# Fitting a minibinder to a SixA family phosphatase

How can one small protein cover an exposed tryptophan and a nonpolar patch while accommodating the charged side chains around them? That is the problem posed by this site on a SixA phosphatase family protein from an unclassified Sulfitobacter.

Target sequence: MKRLILMRHAKSDWSGEALIDHDRTLNDRGRANAPALGNWLRDQAFVPDEVLCSSAVRTQETLAGLNLPGGIKTTITRKLYLASLDQILSLLQRATGNSVLVLGHNPGVGMCADEILATAPDHPQFIGFPTGATLVADFDQDMWSLVGWGKGHPAAFVVPRDLSL

Starting binder, 83 residues: SAKEALKKLEDKAVELIREYHKEEYGDKPLLDSQVNVAKASVVYSYATEFARQQGGKDPKDYLDKKEDIDEKILRKYVKDEFD

Predicted structure:
Amino acid sequence: MKRLILMRHAKSDWSGEALIDHDRTLNDRGRANAPALGNWLRDQAFVPDEVLCSSAVRTQETLAGLNLPGGIKTTITRKLYLASLDQILSLLQRATGNSVLVLGHNPGVGMCADEILATAPDHPQFIGFPTGATLVADFDQDMWSLVGWGKGHPAAFVVPRDLSL
Amino acid sequence: SAKEALKKLEDKAVELIREYHKEEYGDKPLLDSQVNVAKASVVYSYATEFARQQGGKDPKDYLDKKEDIDEKILRKYVKDEFD
């Protein structure tokens, strides 16, 4: 069994401090929400053994804010910056861990979440896949290369509004 | 056509994105690349919700079936993008 943890970065800054979109940072709410998401991952026993994170500053700041245990195989890659759902799946299919966190951006992560599941979670915010949205999906396949569209079973879905800060 | 309906939706989304940013951040910069990132997310969310309300899955099958954009839904997704 394989587990995907698919997360959109936390709330980002729109005040114009960054000179390019890739370098846009979290805002204060995002910096508060990332630790709450990390606590939720730990409380639910959803701590990943591999991370695939977009190179964007806001995704890296989200990852740092999760406060995951050390020693997790972590790949920071531009291939996930504004990646399409097909690009996300392609990278996921090359993963080597059993529980993989993918940290990325909309619309790609939202589209990926919708298409990779056999059935959508019953959560009113799933379609929008807002900042900080996190899907946990389980797959019956023994290899990531065999994971594909429509094969995921939702184990959990949360948005930061669902969490205690 | 579906292409024309999508263009109208994109143009309205950009209009509302710039309006919302102006209201919240005044004259602070908003890069064209940032508008495009926000537009892509907002248009996806709107089109997907609209298709689901029609009992379908593929947004492209439904975008040209209604004369007017539902601005309440679109504004909700614009607000969600910034809030």
């Amino acid at each position: 069994m394989k587990r995907l943890i698919l997360m959109r970065h936390a709330k980002s800054d729109w005040s114009g401090e960054a000179l390019i979109d890739h370098d846009r940072t979290l805002n204060d709410r995002g910096r508060a929400n990332a630790p709450a998401l990390g606590n939720w991952l730990r409380d639910q026993a959803f701590v990943p053994d591999e991370v695939l994170c977009s190179s964007a500053v806001r995704t890296q700041e989200t990852l740092a804010g999760l406060n995951l245990p050390g020693g997790i195989k972590t790949t920071i890659t531009r291939k996930l910056y504004l990646a399409s759902l097909d690009q996300i799946l392609s990278l996921l299919q090359r993963a080597t861990g059993n529980s993989v966190l993918v940290l990325g951006h909309n619309p790609g992560v939202g589209m990926c979440a919708d298409e990779i599941l056999a059935t959508a979670p019953d959560h009113p915010q799933f379609i929008g896949f807002p900042t900080g949205a996190t899907l946990v999906a389980d797959f019956d396949q023994d290899m990531w290369s065999l994971v594909g569209w429509g094969k995921g079973h939702p184990a959990a879905f949360v948005v930061p509004r669902d969490l205690s800060l | 056509s579906a292409k024309e309906a999508l263009k109208k939706l994109e143009d309205k989304a950009v209009e509302l994105i710039r309006e919302y940013h102006k209201e919240e951040y005044g004259d602070k910069p908003l890069l064209d690349s940032q508008v495009n990132v926000a537009k892509a997310s907002v248009v996806y969310s709107y089109a997907t919700e609209f298709a689901r309300q029609q009992g379908g899955k593929d947004p492209k099958d439904y975008l040209d079936k209604k004369e007017d954009i539902d601005e309440k839904i679109l504004r909700k997704y614009v607000k969600d993008e910034f809030d």

All structures here are computed, so every effect on binding is a prediction rather than a measurement.

Initially, the binder's first helix and following loop meet target Trp14, its second helix runs past target Pro107 toward Asp114 and Ile127, and its C-terminal end reaches target Arg8 and Lys11. Each trial alters the binder and is compared with the current lead, at first the starting design.

## Pro29→Tyr + Tyr77→His

Q: What does Pro29→Tyr + Tyr77→His do?

A: Computed binding goes down. Loop residue Pro29 rests against target Gly16, which tyrosine only grazes. In helix 4, histidine gives up Tyr77's packing on target Gly128. Either loss could be responsible.

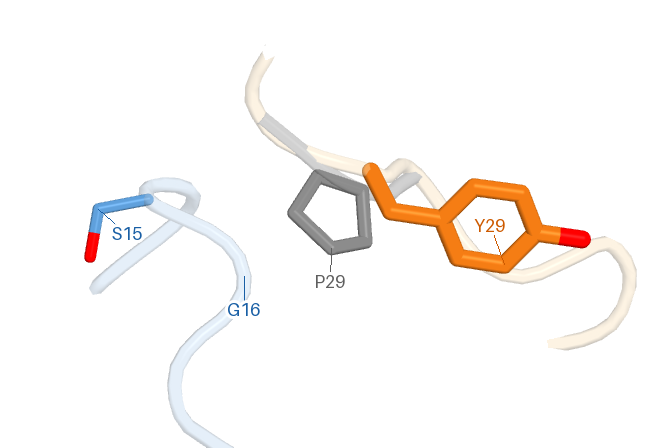
Pro29→Tyr near target Ser15 and Gly16, with the old side chain gray, the new one orange and target residues blue. Each close-up shows one of several predicted models, with close polar atoms joined by dashes; the discussion ignores those that don't recur across predictions.

## Arg52→Gln + Lys57→Asn

Q: How does Arg52→Gln + Lys57→Asn fare?

A: Predicted affinity is essentially unchanged, so the lead stays. In helix 2, glutamine keeps Arg52's contact with target Ile127 but loses its salt bridge to Asp114. Binder Tyr44 now hydrogen-bonds to that aspartate, perhaps compensating. Loop residue Lys57 has little contact to lose.

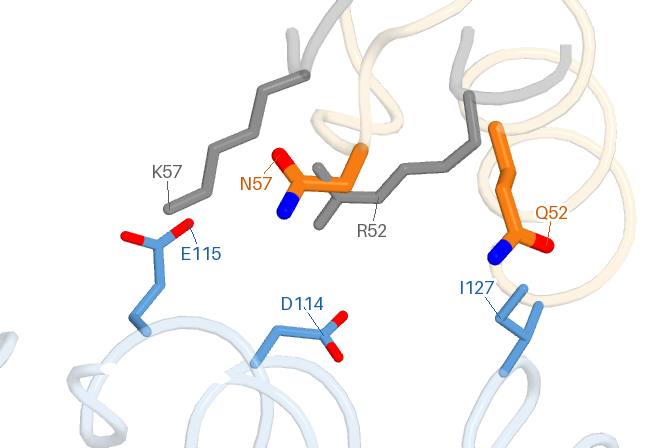
Arg52→Gln + Lys57→Asn beside target Asp114, Glu115 and Ile127.

## Glu81→Pro

Q: What follows from Glu81→Pro in helix 4?

A: It is computed to be unfavorable. A salt bridge to target Arg8 gives way to packing against Trp14. Proline also restricts the backbone and cannot donate a helical hydrogen bond, which may contribute.

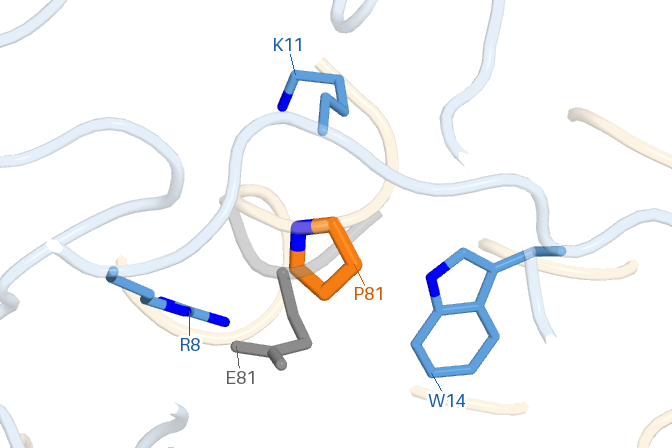
Glu81→Pro with target Arg8, Lys11 and Trp14.

## Glu81→Leu

Q: And Glu81→Leu?

A: Computed binding holds about level, and the lead stays. The salt bridge disappears again, but Leu81's backbone hydrogen-bonds to target Trp14, and binder Ser41 switches from target Asn106 to Arg8. The charge at 81 therefore appears replaceable.

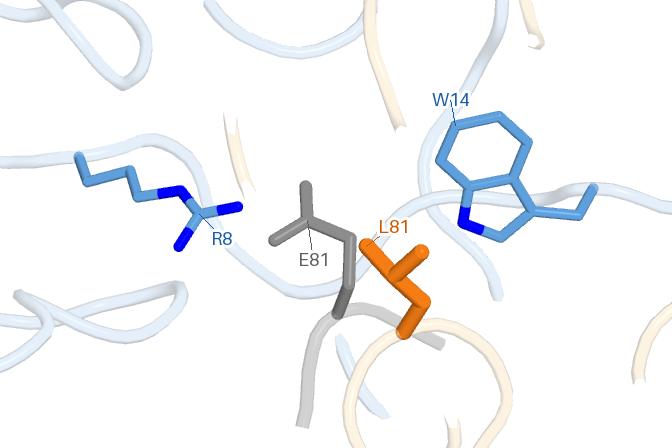
Glu81→Leu with target Arg8 and Trp14.

## Glu81→Ile + Phe82→Trp

Q: What happens with Glu81→Ile + Phe82→Trp?

A: Predicted affinity decreases sharply. The binder adopts a different pose, with Ile81 against target Leu82 and Pro107 instead of Arg8. Binder Trp82 meets target Trp14, as phenylalanine does. Possibly the original arrangement cannot hold both new shapes.

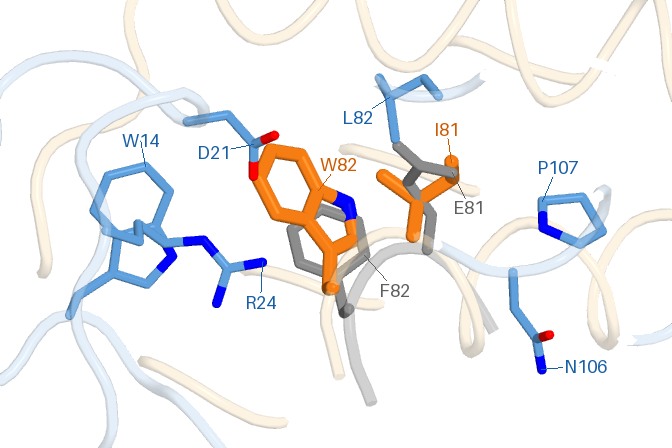
Glu81→Ile + Phe82→Trp near target Trp14, Leu82 and Pro107, with the old binder laid onto the new pose.

## Lys57→Ala + Phe82→Arg

Q: Where does Lys57→Ala + Phe82→Arg take us?

A: Computed binding goes down. Arginine only brushes target Trp14, where Phe82 packs, and brings positive charge near target Lys11. Since alanine removes only marginal contacts, the lost ring is the likelier cause, though it is not isolated.

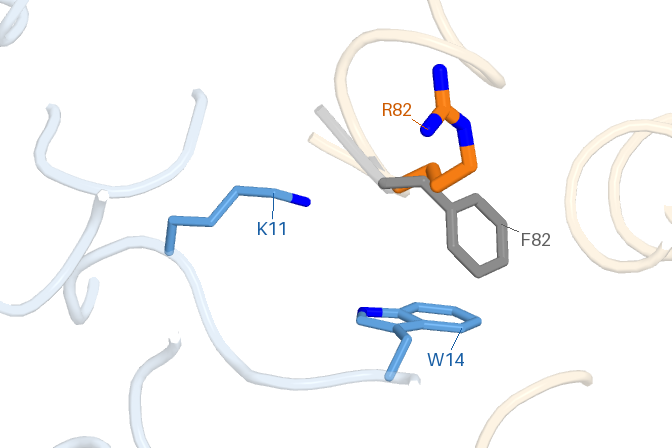
Phe82→Arg beside target Lys11 and Trp14.

## Arg52→Gly + Glu81→Gly

Q: What is the effect of Arg52→Gly + Glu81→Gly?

A: The pair is computed to be strongly unfavorable. The side chains that pair with target Asp114 and Arg8 are both gone, and glycine tends to loosen helices. No reliable pose emerges, so new contacts cannot be interpreted.

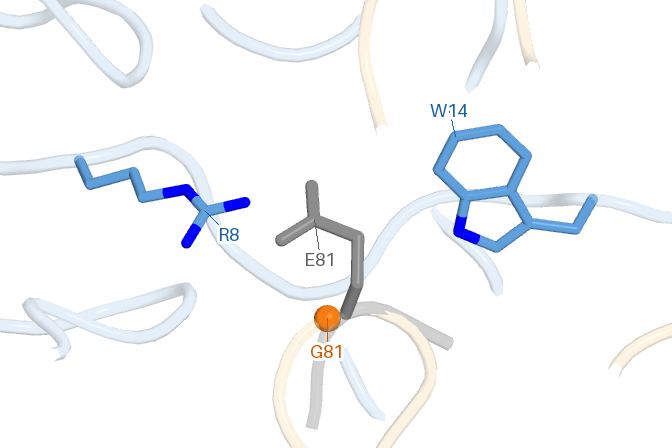
Glu81→Gly with target Arg8 and Trp14.

## His21→Phe + Leu31→Glu

Q: How does His21→Phe + Leu31→Glu compare?

A: Predicted affinity decreases. In helix 1, phenylalanine trades His21's hydrogen bond to the target Trp14 backbone for packing on that residue. In the loop, glutamate abandons Leu31's nonpolar contact with target Ile20, and its charge may sit poorly near target Asp21.

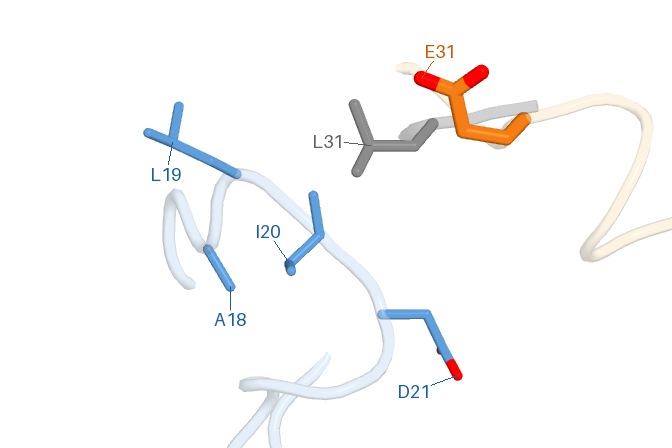
Leu31→Glu near target Leu19, Ile20 and Asp21.

## Leu30→Phe

Q: What comes of Leu30→Phe in that loop?

A: Computed binding goes up, making this the current lead. Both side chains lie against target Trp14, but a flat ring plausibly covers the indole more fully. Binder Ala38 now touches the tryptophan too.

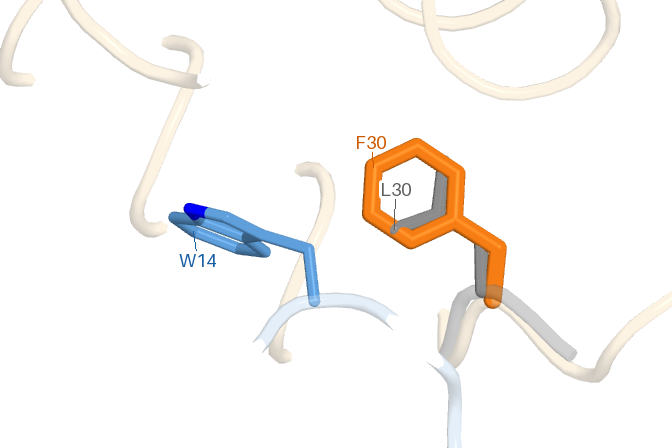
Leu30→Phe against target Trp14.

## Asp80→Tyr

Q: What about Asp80→Tyr in helix 4?

A: The substitution is computed to be unfavorable. Both residues hydrogen-bond to target Lys11 through their backbone, so the contacts do not explain the result.

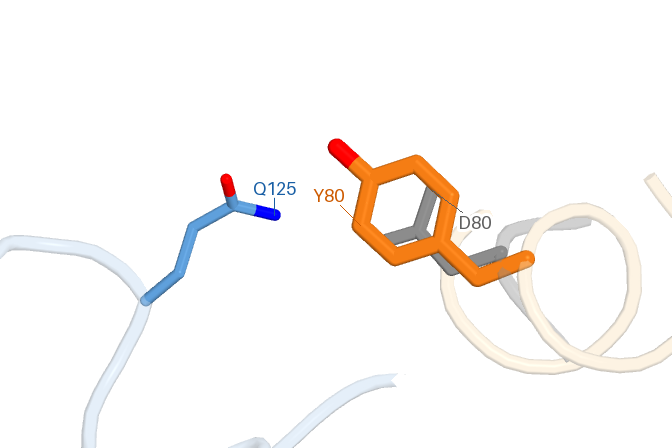
Asp80→Tyr near target Gln125.

## Val37→Gln + Glu81→Phe

Q: How does binding respond to Val37→Gln + Glu81→Phe?

A: Predicted affinity decreases steeply. In helix 2, polar glutamine loses Val37's hydrophobic contact with target Leu82. The pose shifts, and Phe81 leaves target Arg8 to pack on Trp14, its backbone bonding to Arg24. Either substitution could drive this.

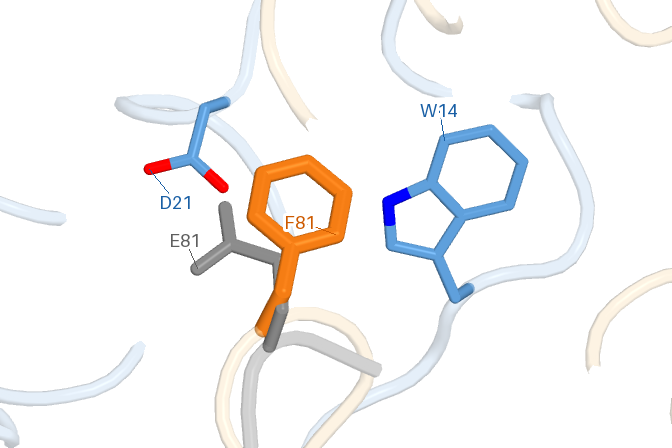
Glu81→Phe near target Trp14 and Asp21, with the old binder laid onto the new pose.

## Thr48→Arg + Asp80→Tyr

Q: What does Thr48→Arg + Asp80→Tyr bring?

A: Computed binding goes down. Arg48, in helix 2, keeps threonine's contact with target Ile127 and adds a salt bridge to Asp114, while position 80 loses its backbone bond to target Lys11. Tyr80 is computed to be unfavorable alone, so it may mask any benefit from arginine.

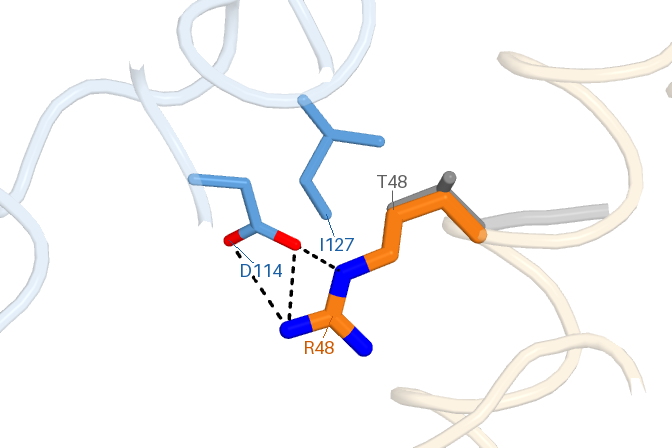
Thr48→Arg with target Asp114 and Ile127.

## Tyr44→Ile + Tyr77→Ser

Q: What results from Tyr44→Ile + Tyr77→Ser?

A: Predicted affinity decreases greatly. From helix 2, Tyr44 spans target Pro107, Gly110, Met111 and Gly128 and hydrogen-bonds to the backbone there. Isoleucine retains only Pro107, and serine loses Tyr77's light touch on target Ile127 and Gly128. Removing both rings probably leaves this patch poorly covered.

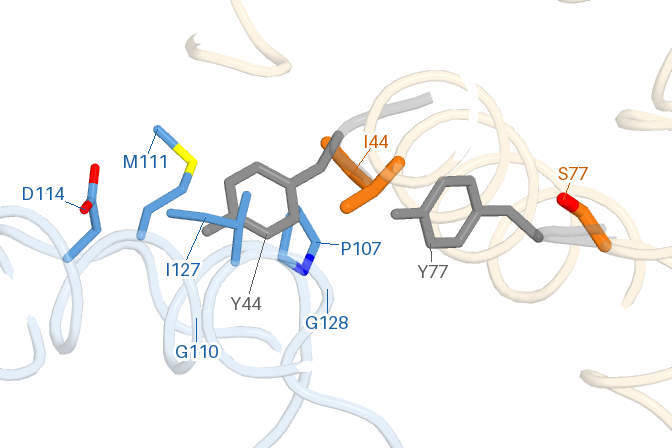
Tyr44→Ile + Tyr77→Ser facing target Pro107, Gly110, Met111, Ile127 and Gly128.

## Thr48→Arg + Tyr77→Phe

Q: How does Thr48→Arg + Tyr77→Phe turn out?

A: Computed binding goes up, and both substitutions enter the current lead. Arg48 takes over the salt bridge to target Asp114 from binder Arg52 while packing on target Ile127, a fitting job for a charged tip on a nonpolar stem. Phe77, like tyrosine, skims target Gly128. Their separate contributions are unknown.

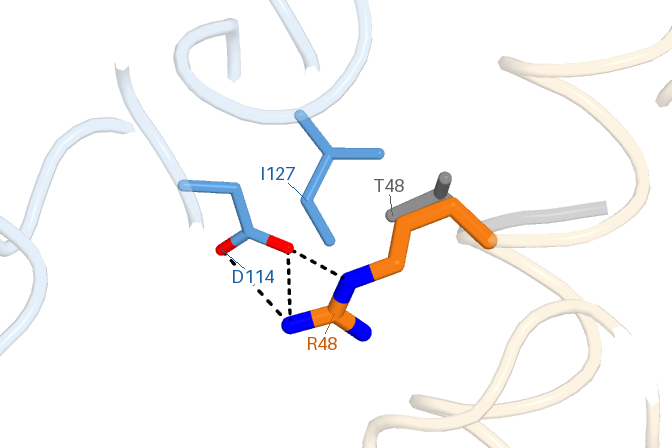
Thr48→Arg beside target Asp114 and Ile127.

## Phe77→Val

Q: What does Phe77→Val change?

A: It is computed to be highly unfavorable. Valine loses only a faint contact with target Gly128, and binder Ser41 releases target Asn106, which hardly explains so large an effect. The ring may support the binder's own packing.

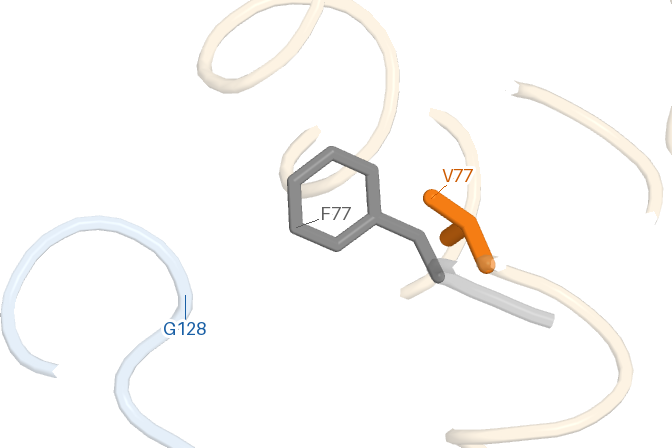
Phe77→Val near target Gly128.

## His21→Phe + Glu81→Phe

Q: What happens when His21→Phe + Glu81→Phe are combined?

A: Predicted affinity increases, and this becomes the current lead. Phe21 replaces a hydrogen bond with packing on target Trp14. Phe81 gives up the salt bridge but packs on target Asn106, its backbone bonding to Arg8. The pose shifts, and binder Lys28 pairs with target Glu17. Each substitution appears earlier in an unsuccessful pair, so context seems to matter.

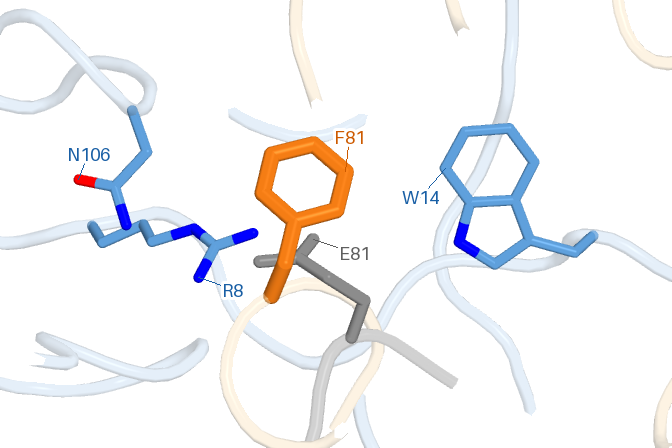
Glu81→Phe among target Arg8, Trp14 and Asn106.

## Ser41→Ala + Phe81→Leu

Q: And Ser41→Ala + Phe81→Leu?

A: Computed binding goes down a long way. In helix 2, alanine loses Ser41's contact with target Pro107, while Leu81 turns from target Arg8 and Asn106 to Trp14. The pose shifts, and binder Lys28 loses target Glu17. The earlier neutral leucine result involves a different lead and retains Ser41.

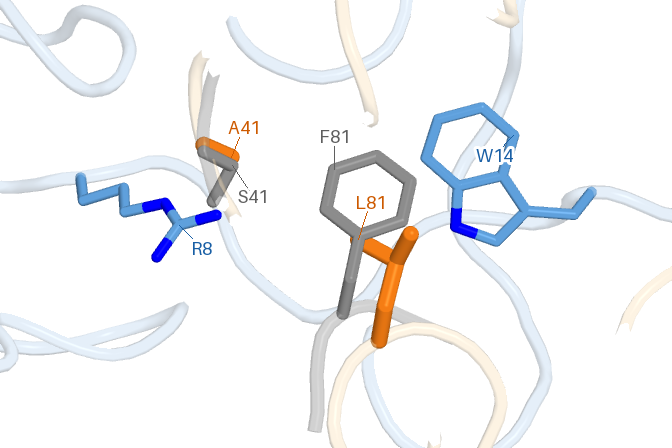
Ser41→Ala + Phe81→Leu near target Arg8 and Trp14, with the old binder laid onto the new pose.

## Asp83→Tyr

Q: What does Asp83→Tyr do at the C-terminus?

A: Predicted affinity stays about the same, so the lead is kept. Tyrosine exchanges a salt bridge with target Lys11 for packing on target Arg29, while backbone bonding to Thr131 persists. The loss and gain apparently balance.

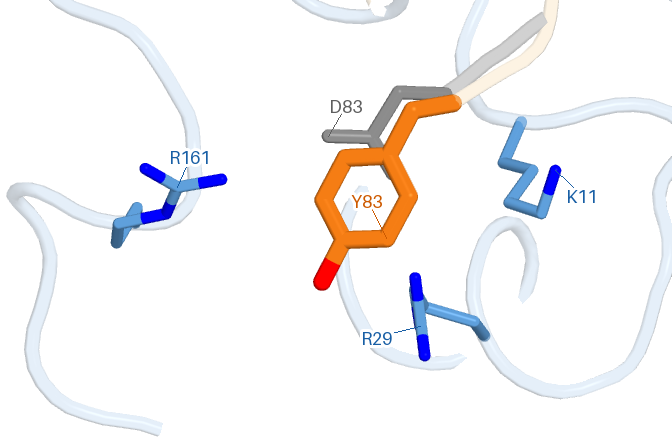
Asp83→Tyr with target Lys11, Arg29 and Arg161.

## The resulting design

The best design carries His21→Phe + Leu30→Phe + Thr48→Arg + Tyr77→Phe + Glu81→Phe. Its modeled interface is confident, and its predicted binding is far better than the starting design's.

Final binder: SAKEALKKLEDKAVELIREYFKEEYGDKPFLDSQVNVAKASVVYSYAREFARQQGGKDPKDYLDKKEDIDEKILRKFVKDFFD

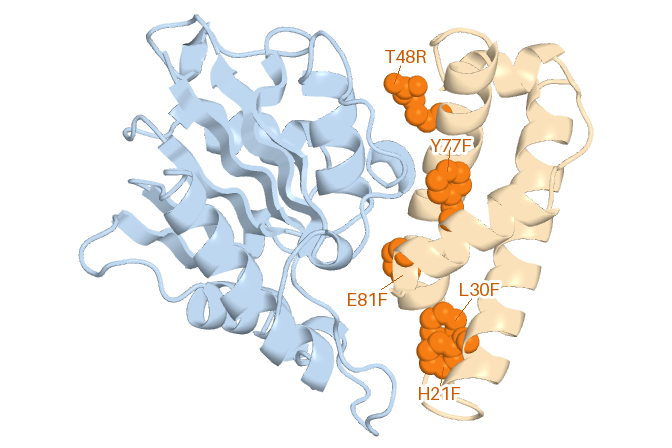
The final complex, with the target pale blue, the binder pale orange and the side chains that differ from the start as orange spheres.

## What this target wants

The predictions favor aromatic rings around target Trp14, supplied by binder Phe21, Tyr25, Phe30 and Phe82, with Phe30 supported by a single substitution. Along helix 2, they favor nonpolar Val37 against target Leu82, Ser41 by Pro107, Tyr44 over Met111, and Arg48 reaching both Asp114 and Ile127, although the evidence here comes from paired substitutions.

Near the binder's C-terminus, the models favor a large ring at 77, aspartate over tyrosine at 80, and phenylalanine at 81 when accompanied by Phe21. Backbone hydrogen bonds hold this segment against target Arg8, Lys11 and Thr131, and the salt bridges from binder positions 52, 81 and 83 each look replaceable.

The predictions argue against valine at 77, proline at 81, and combinations that put glycine in the helices, remove the ring at 44, or place polar or charged side chains at the nonpolar positions 31, 37 and 82.